Designing a minibinder for a Bradyrhizobium autoinducer binding domain

The target is an autoinducer binding domain-containing protein from Bradyrhizobium, and the binder is a 71-residue miniprotein. All structures and binding effects described here are computed predictions, not laboratory measurements.

Target sequence: MDLFSFTECANQTHSLRALFELLVSCATEEGFSEVAYGALNFVEPLRLAEYPPPTVAMKWPPDWCDRYLKRKYHTIDPVVRRTPMLSRPFVWEQLADHYQLQPDERRVLDEAREAGLKHGMSVPLYGPLGRVSVVSFASPSDDADPQDRIGHLNALAWHFHTAYGARRRSR

Starting binder: LELRRFPDPDDPVFVLVDDGGDESYLYRVGDDPYVFIHRTSSGILFIFQFEDLDDLPDIADDVDFPFYYPR

Folding the sequences together gives this model.
Amino acid sequence: MDLFSFTECANQTHSLRALFELLVSCATEEGFSEVAYGALNFVEPLRLAEYPPPTVAMKWPPDWCDRYLKRKYHTIDPVVRRTPMLSRPFVWEQLADHYQLQPDERRVLDEAREAGLKHGMSVPLYGPLGRVSVVSFASPSDDADPQDRIGHLNALAWHFHTAYGARRRSR
Amino acid sequence: LELRRFPDPDDPVFVLVDDGGDESYLYRVGDDPYVFIHRTSSGILFIFQFEDLDDLPDIADDVDFPFYYPR
Repeated sequence: MDLFSFTECANQTHSLRALFELLVSCATEEGFSEVAYGALNFVEPLRLAEYPPPTVAMKWPPDWCDRYLKRKYHTIDPVVRRTPMLSRPFVWEQLADHYQLQPDERRVLDEAREAGLKHGMSVPLYGPLGRVSVVSFASPSDDADPQDRIGHLNALAWHFHTAYGARRRSR
Repeated sequence: LELRRFPDPDDPVFVLVDDGGDESYLYRVGDDPYVFIHRTSSGILFIFQFEDLDDLPDIADDVDFPFYYPR
């Protein structure tokens, strides 16, 4: 599905479930079947590690979802910690290359890779009143390179964000 | 089920009825925020954390959950 068709379908979608399912479908066509969304709702990066995200959607391997939740990996996940500090999409390997990640932060990325999130990227999403969200896309394929699709995945994430944000504001 | 550990499932307020292979739970521990968890039969997991129970109908609508509140 091209970006124009995605935008039209997203504008006709009435729920987070239907909108997220559409996002997962489009990302899967690009080779990135493992998708997550988190509404972080914080502007202070250090405090995000103290609080769980108020809204989360995940299409991940079930064992990884279970481990992530049980071990509260949102408190140490470098994607969650770094997203409020960044204004552009980023490939996860570039985080490890450009920042001094703590050992527990590196362990989360390593465990995600072992669980089937072999290569991934994340898109920071900014909204009114200092709201911050993130969409992450990952592939189970060792051959996938998120950089090759980063522009398209970024556009999908922003259209998802816009469509969901419009629905939430009507409340 | 490990989903119960985020947040603590030891003191649930409600147990919501699953329909069509989906699983839904509503939890609150003490004075903590409510947590609504919805797992689809297709393997997608939704987690909402919220303060006001009056928001539950809108949250349920976000995952197409058939649980209905009059408004």

The target's site centres on a strand running from Thr55 to Lys59. Around it lie a loop spanning Tyr51 to Pro54, a helix carrying Leu16, Arg17 and Phe20, another carrying Asp66 and Leu69, and a positively charged tail with Arg167 and Arg171. The starting binder pairs its fourth strand with the target's strand and sets its helix near Leu16 and the tail.

For predicted binding, is the design with Leu1→Met and Pro33→Arg an upgrade or a downgrade from the start? An upgrade. Binder position 1, in a loop, makes no steady contact either way. On the third strand, Arg33 reaches the target where proline did not, lying against Tyr51, though close to the like-charged Arg47. That packing may help, but the two mutations cannot be credited separately. Both are carried forward.

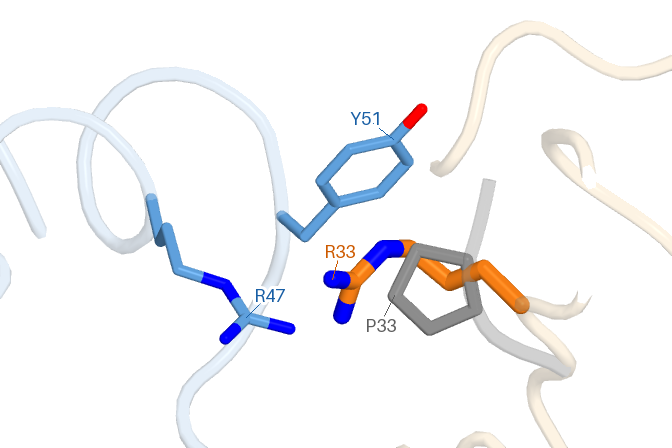
Pro33→Arg beside target Arg47 and Tyr51, with the old side chain gray, the new one orange and target residues blue. The close-ups each come from a single predicted structure, whose polar contacts are dashed; the text goes by what most predictions agree on, which may be fewer bonds.

Do Asp22→Arg, Glu51→Phe and Val63→Lys leave predicted binding intact? No, they impair it severely. Binder position 22, on the second strand, loses its salt bridge to target Arg17, and loop position 51 trades its bridge to target Arg47 for packing against Phe42 and Arg47. Lys63 gives up valine's faint contact with Arg17. The binder shifts, and its Asp62 loses backbone hydrogen bonds to target Leu16 and Arg17. Positive charges placed near Arg17 are a plausible cause.

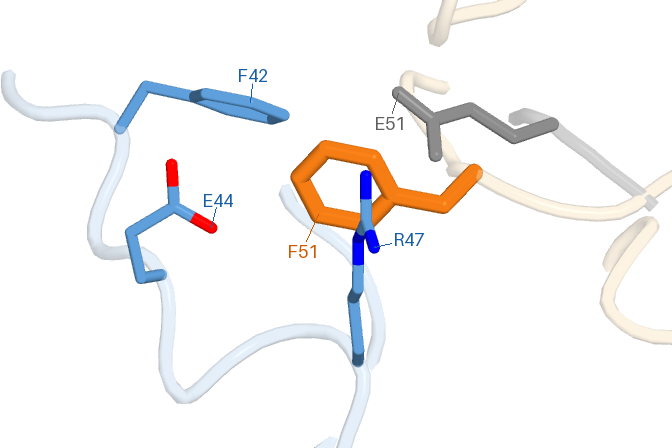
Glu51→Phe with target Phe42, Glu44 and Arg47.

Briefly, what do Asp22→Glu and Arg33→Glu do to predicted binding? Next to nothing. The binder's Glu22 preserves the salt bridge to target Arg17, while Glu33 leaves both Tyr51 and the repelling Arg47. In a shifted pose, binder Met1 meets target Val56 and Asp62 adds a hydrogen bond to the Leu16 backbone. The Tyr51 contact therefore seems dispensable. Neither mutation is kept.

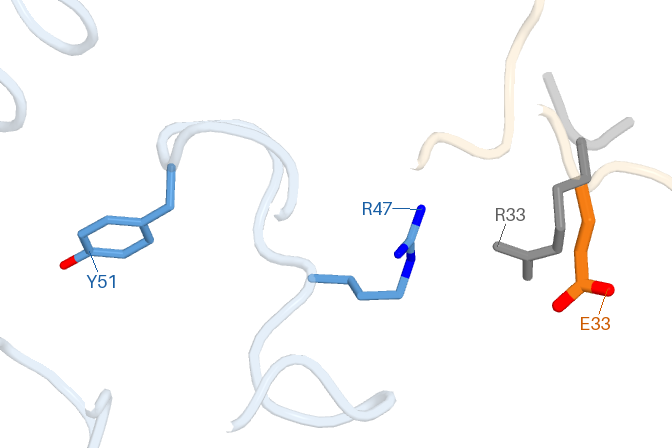
Arg33→Glu with target Arg47 and Tyr51.

Would Arg33→Gln and Phe48→Asp make the binder bind any differently from the best design so far? Yes, far more weakly, by prediction. Gln33 loses touch with target Tyr51. On the pairing strand, Phe48 covered target Leu16 and Thr55, whereas aspartate reaches only Thr55, with a hydrogen bond. The pose moves, breaking the backbone bonds of binder Asp62 and the bond from Asp64 to target Ser15. Since losing the Tyr51 contact was tolerated before, the likelier culprit is a charge replacing a ring on a hydrophobic patch.

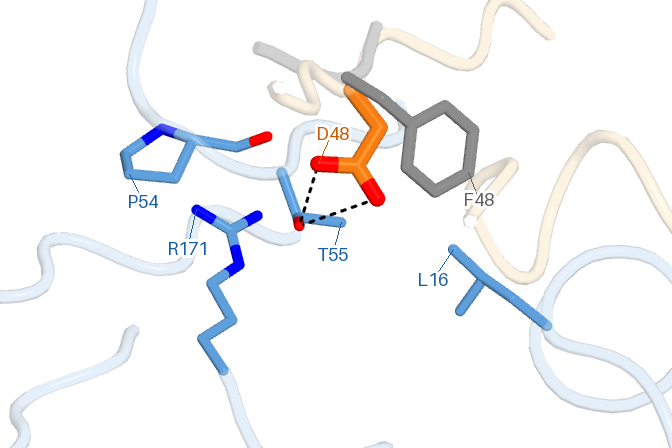
Phe48→Asp with target Leu16, Pro54, Thr55 and Arg171.

Is the design with Phe6→Gly, Phe46→Tyr and Glu51→Arg predicted to bind more tightly than the best design so far? No, binding is essentially unchanged. The binder's loops give up Phe6's packing on target Leu69 and Glu51's bridge to Arg47, while Asp62 gains a hydrogen bond to the Leu16 backbone. On the pairing strand, Tyr46 fits against target Leu16, Arg17, Phe20 and Ala57 as phenylalanine did, suggesting that either ring serves. The mutations are set aside.

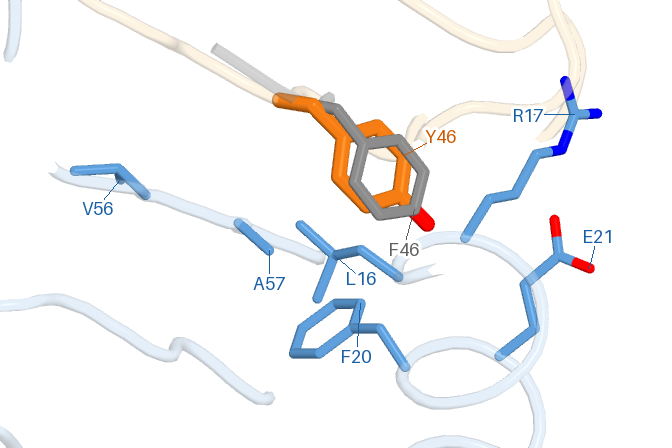
Phe46→Tyr among target Leu16, Arg17, Phe20 and Ala57.

Do Arg5→Asp, Phe6→Leu and Arg33→Glu make a stronger binder in the model? No, an equivalent one. The binder loses Arg5's salt bridge to target Asp66, Phe6's packing on Leu69 and Arg33's contact with Tyr51. It settles differently, with its Leu3 against target His74. The N-terminal loop appears able to exchange one contact for another, and the best design so far stands.

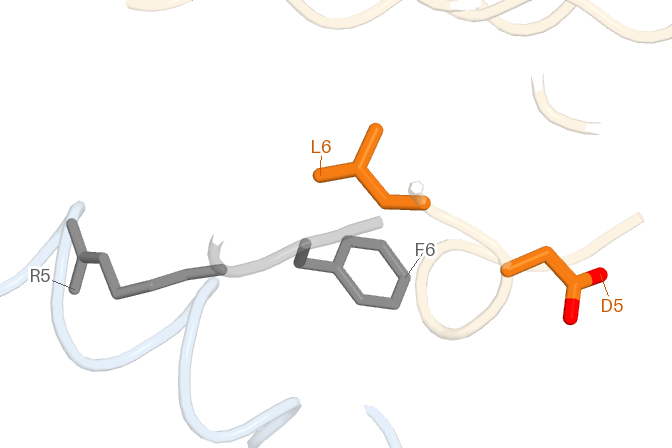
Phe6→Leu and Arg5→Asp, with the old binder laid onto the new pose and no target residue close enough to draw.

Are Asp22→Gln, Phe46→Asn and Asp62→Glu a predicted upgrade or downgrade? A large downgrade. The model cannot place this binder with confidence, so its new contacts are unknown. Gln22 removes the charge that paired with target Arg17, and the small, polar Asn46 replaces the ring that lay against Leu16, Arg17, Phe20 and Ala57. These look more damaging than Glu62, which retains the charge that faced target Arg167, but the design does not separate them.

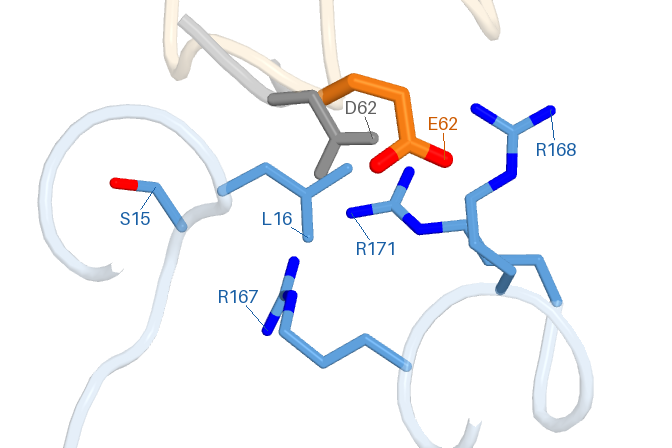
Asp62→Glu with target Ser15, Leu16, Arg167, Arg168 and Arg171.

Do Arg5→Glu and Phe6→Leu leave modelled binding intact? Yes, essentially untouched. The salt bridge to target Asp66 goes again. The pose shifts, with binder Leu6 resting on target Leu69 and His74, and the backbone of binder Leu3 hydrogen bonding to His74. These gains may offset the loss, and neither mutation is adopted.

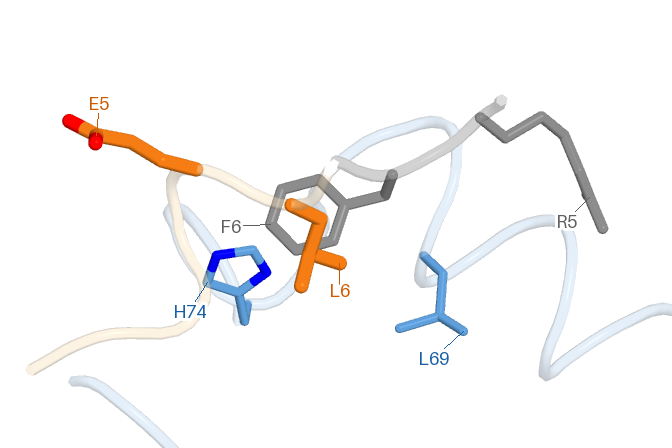
Phe6→Leu and Arg5→Glu with target Leu69 and His74, the old binder laid onto the new pose.

Briefly, how do Glu51→Asp and Asp62→Asn affect predicted binding? Hardly at all. The shorter Asp51 loses the bridge to target Arg47 and only grazes Tyr51. In the binder's helix, Asn62 keeps the backbone bonds to target Leu16 and Arg17 and meets Arg167 with a hydrogen bond instead of a salt bridge. Binder Asp64 stops packing on Arg17. Backbone anchoring may matter more than charge at position 62. The best design so far stays.

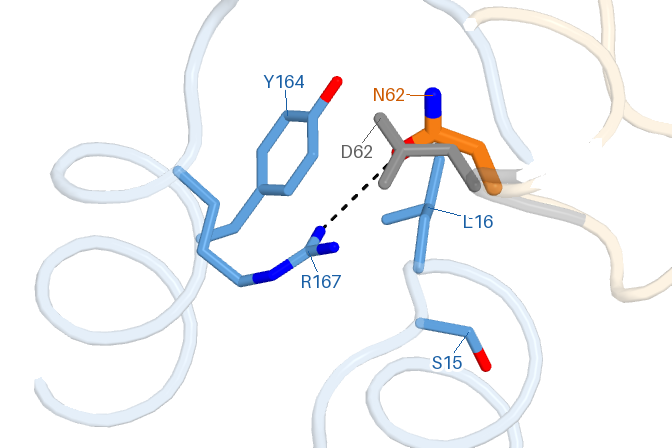
Asp62→Asn with target Ser15, Leu16, Tyr164 and Arg167.

Would Leu45→Val and Asp62→Glu leave the binder binding any differently? Yes, it is predicted to bind more strongly. Val45, whose branched shape suits a strand, keeps the backbone bond and packing with target Met58 and also touches Cys65. The longer Glu62 retains its hold on target Leu16 and Arg17, adds a hydrogen bond to the Leu16 backbone, and bridges to Arg171 as well as Arg167. Either could supply the gain, and both are carried forward. Glu62 now looks an unlikely cause of the earlier loss of a confident pose.

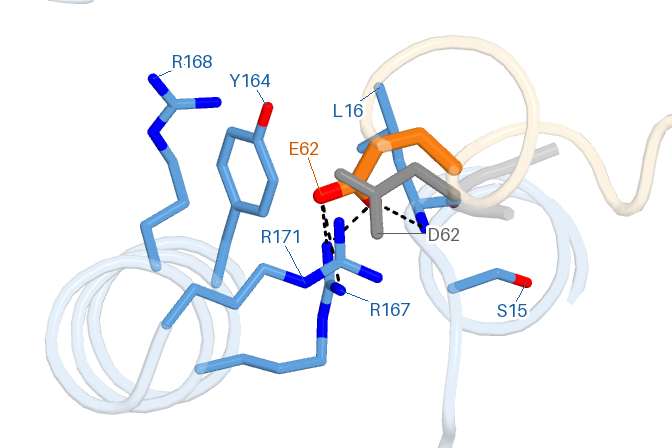
Asp62→Glu with target Leu16, Tyr164, Arg167, Arg168 and Arg171.

With Pro9→Glu, Asp10→Leu and Asp11→Glu, does the binder bind more tightly than the best design so far? Yes, it is predicted to. None of these loop positions contacts the target steadily, before or after. Binder Gln49 gains a hydrogen bond to the backbone of target Pro52, so the effect may be indirect, and the contacts explain little more. All three mutations are kept.

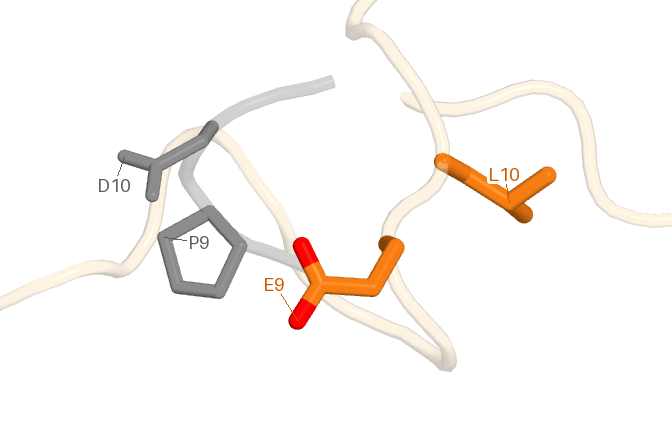
Pro9→Glu and Asp10→Leu, with the old binder laid onto the new pose and no target residue near enough to draw.

Do Met1→Val, Phe6→Arg and Glu51→Thr give a stronger predicted binder? No, a weaker one. Binder positions 1 and 51 have no steady contact before or after. Phe6 by now packs on target Pro52 and Leu69, and arginine holds neither. Binder Gln49 also loses its bond to Pro52, and Glu62 its bridge to Arg171. Losing the ring may contribute, but glycine and leucine were tolerated here in earlier designs, so the cost could depend on arginine's charge, the changed loop or the accompanying mutations.

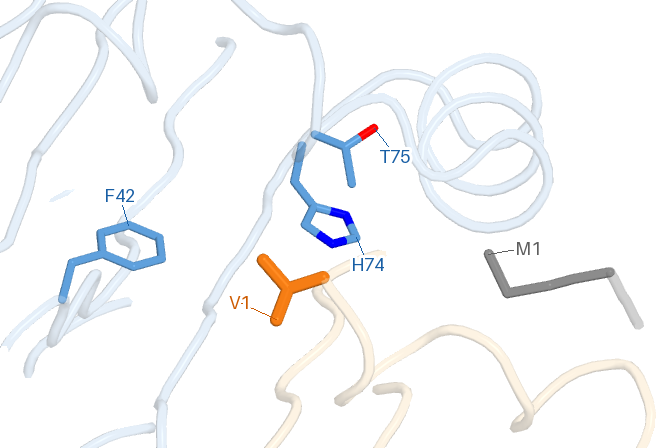
Met1→Val with target Phe42, His74 and Thr75, the old binder laid onto the new pose.

For computed binding, are Asp22→Glu and Asp58→Tyr an upgrade or a downgrade? Neither; they are a sideways move. Binder Glu22 again bridges to target Arg17. In the binder's helix, Tyr58 only brushes target Arg171, where aspartate formed a salt bridge. The hydrogen bonds from binder His38 to Arg17 and from Gln49 to Pro52 also lapse, so these contacts seem expendable here. Neither mutation is retained.

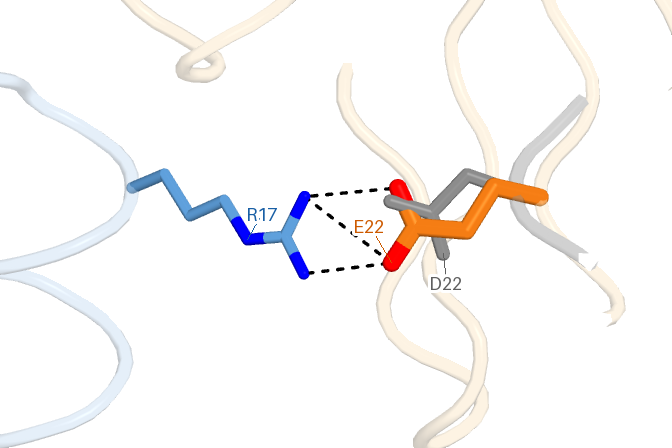
Asp22→Glu with target Arg17.

Do Asp22→Glu and Ile37→Thr leave predicted binding intact? No, they weaken it greatly. Glu22 still pairs with target Arg17, and position 37, on the binder's third strand, has no steady contact in either form. Yet the pose shifts. The binder loses Arg39's bridge to target Asp66, Val45's packing on Met58 and Glu62's backbone pairing with Leu16, despite new contacts with target Ser15, Arg17 and Glu21. Glu22 was tolerated twice, so suspicion falls on Thr37, which may undermine the binder's own hydrophobic packing.

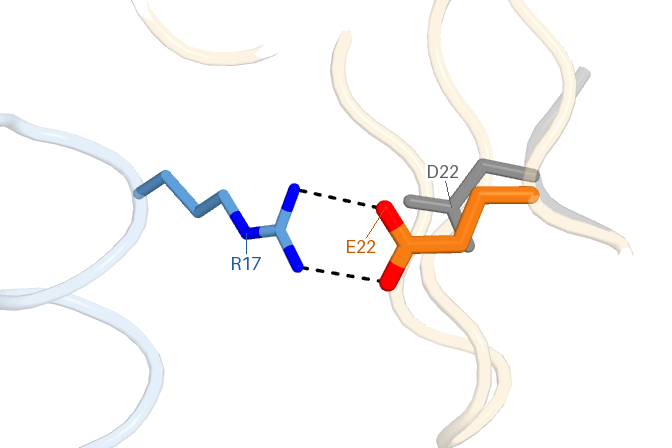
Asp22→Glu beside target Arg17.

Briefly, what do Met1→Val, Val45→Phe and Ile47→Phe do to predicted binding? They impair it. Binder position 1 stays clear of the target, and both strand positions keep their backbone bonds. Phe45 adds contact with target Leu69, but Phe47 packs on Val56 in place of isoleucine's partners, Pro52 and Leu69. Binder Gln49 loses its bond to Pro52. Two neighbouring rings may be too bulky for this face of the strand.

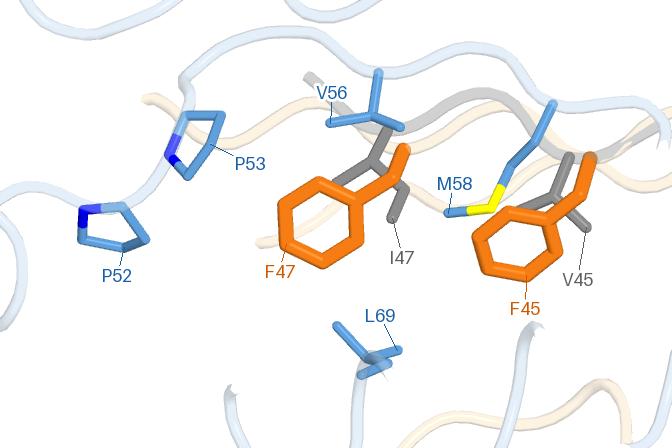
Ile47→Phe and Val45→Phe with target Pro52, Pro53, Val56, Met58 and Leu69.

Would Asp61→Ser and Val63→Gln change how the binder binds? Yes, it is expected to bind far more weakly. In the binder's helix, Ser61 drops a faint contact with target Ser15, while Gln63 packs on Leu16 and hydrogen bonds to its backbone. The binder moves, bringing Val35 onto target Pro52 and Phe65 onto Arg17, but its His38 releases Arg17 and its Gln49 loses hydrogen bonds to Pro52 and Pro54. Valine barely reached the target, so it may instead help position the helix, though Ser61 could share the blame.

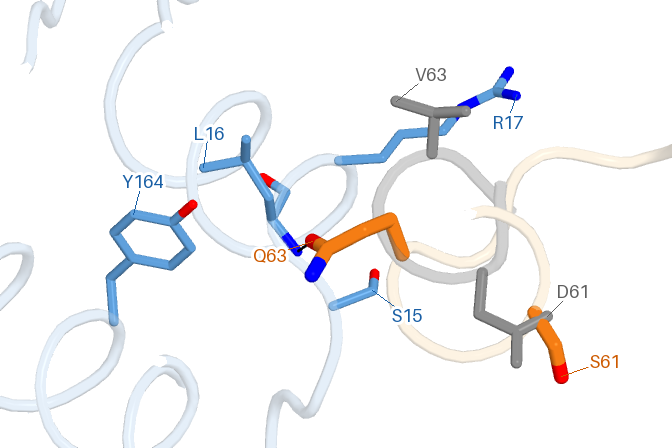
Val63→Gln and Asp61→Ser with target Ser15, Leu16, Arg17 and Tyr164.

The best design overall carries Leu1→Met, Pro9→Glu, Asp10→Leu, Asp11→Glu, Pro33→Arg, Leu45→Val and Asp62→Glu. It is predicted to bind far better than the start, with a confidently modelled interface.

Its sequence: MELRRFPDELEPVFVLVDDGGDESYLYRVGDDRYVFIHRTSSGIVFIFQFEDLDDLPDIADEVDFPFYYPR

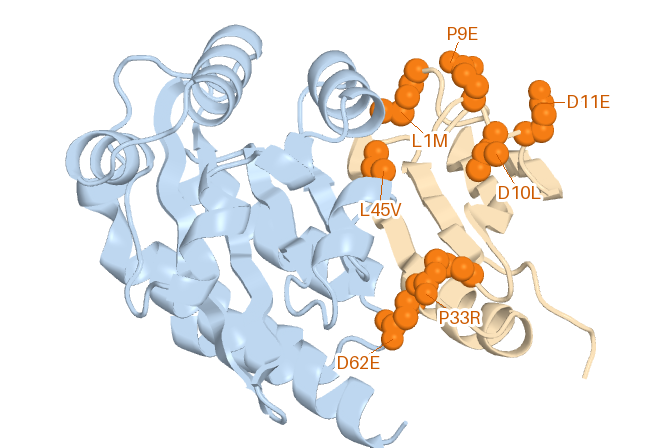
The whole final complex, with the target pale blue, the binder pale orange and side chains that differ from the start as orange spheres.

What does this target want from a binder? The predictions favor a strand paired through binder positions 45, 47 and 49 with the backbone of target Met58, Val56 and Pro54. Branched aliphatic side chains suit 45 and 47, while aromatic rings at 46 and 48 cover the patch around target Leu16, with tyrosine tolerated at 46. They also favor acids facing the target's arginines: aspartate or glutamate at binder position 22 for Arg17, and glutamate at 62, anchored to the backbone of Leu16 and Arg17 and reaching Arg167 and Arg171. Binder positions 5, 33, 51 and 58 appear more forgiving, and position 6 depends on context.

Because the mutations came in groups, the cautions are inferences. The predictions argue against small polar residues at binder positions 46 and 48, removing the acid at 22, and placing rings at both 45 and 47. They also discourage polar replacements for binder Ile37 and Val63, which scarcely meet the target but may keep the binder in shape.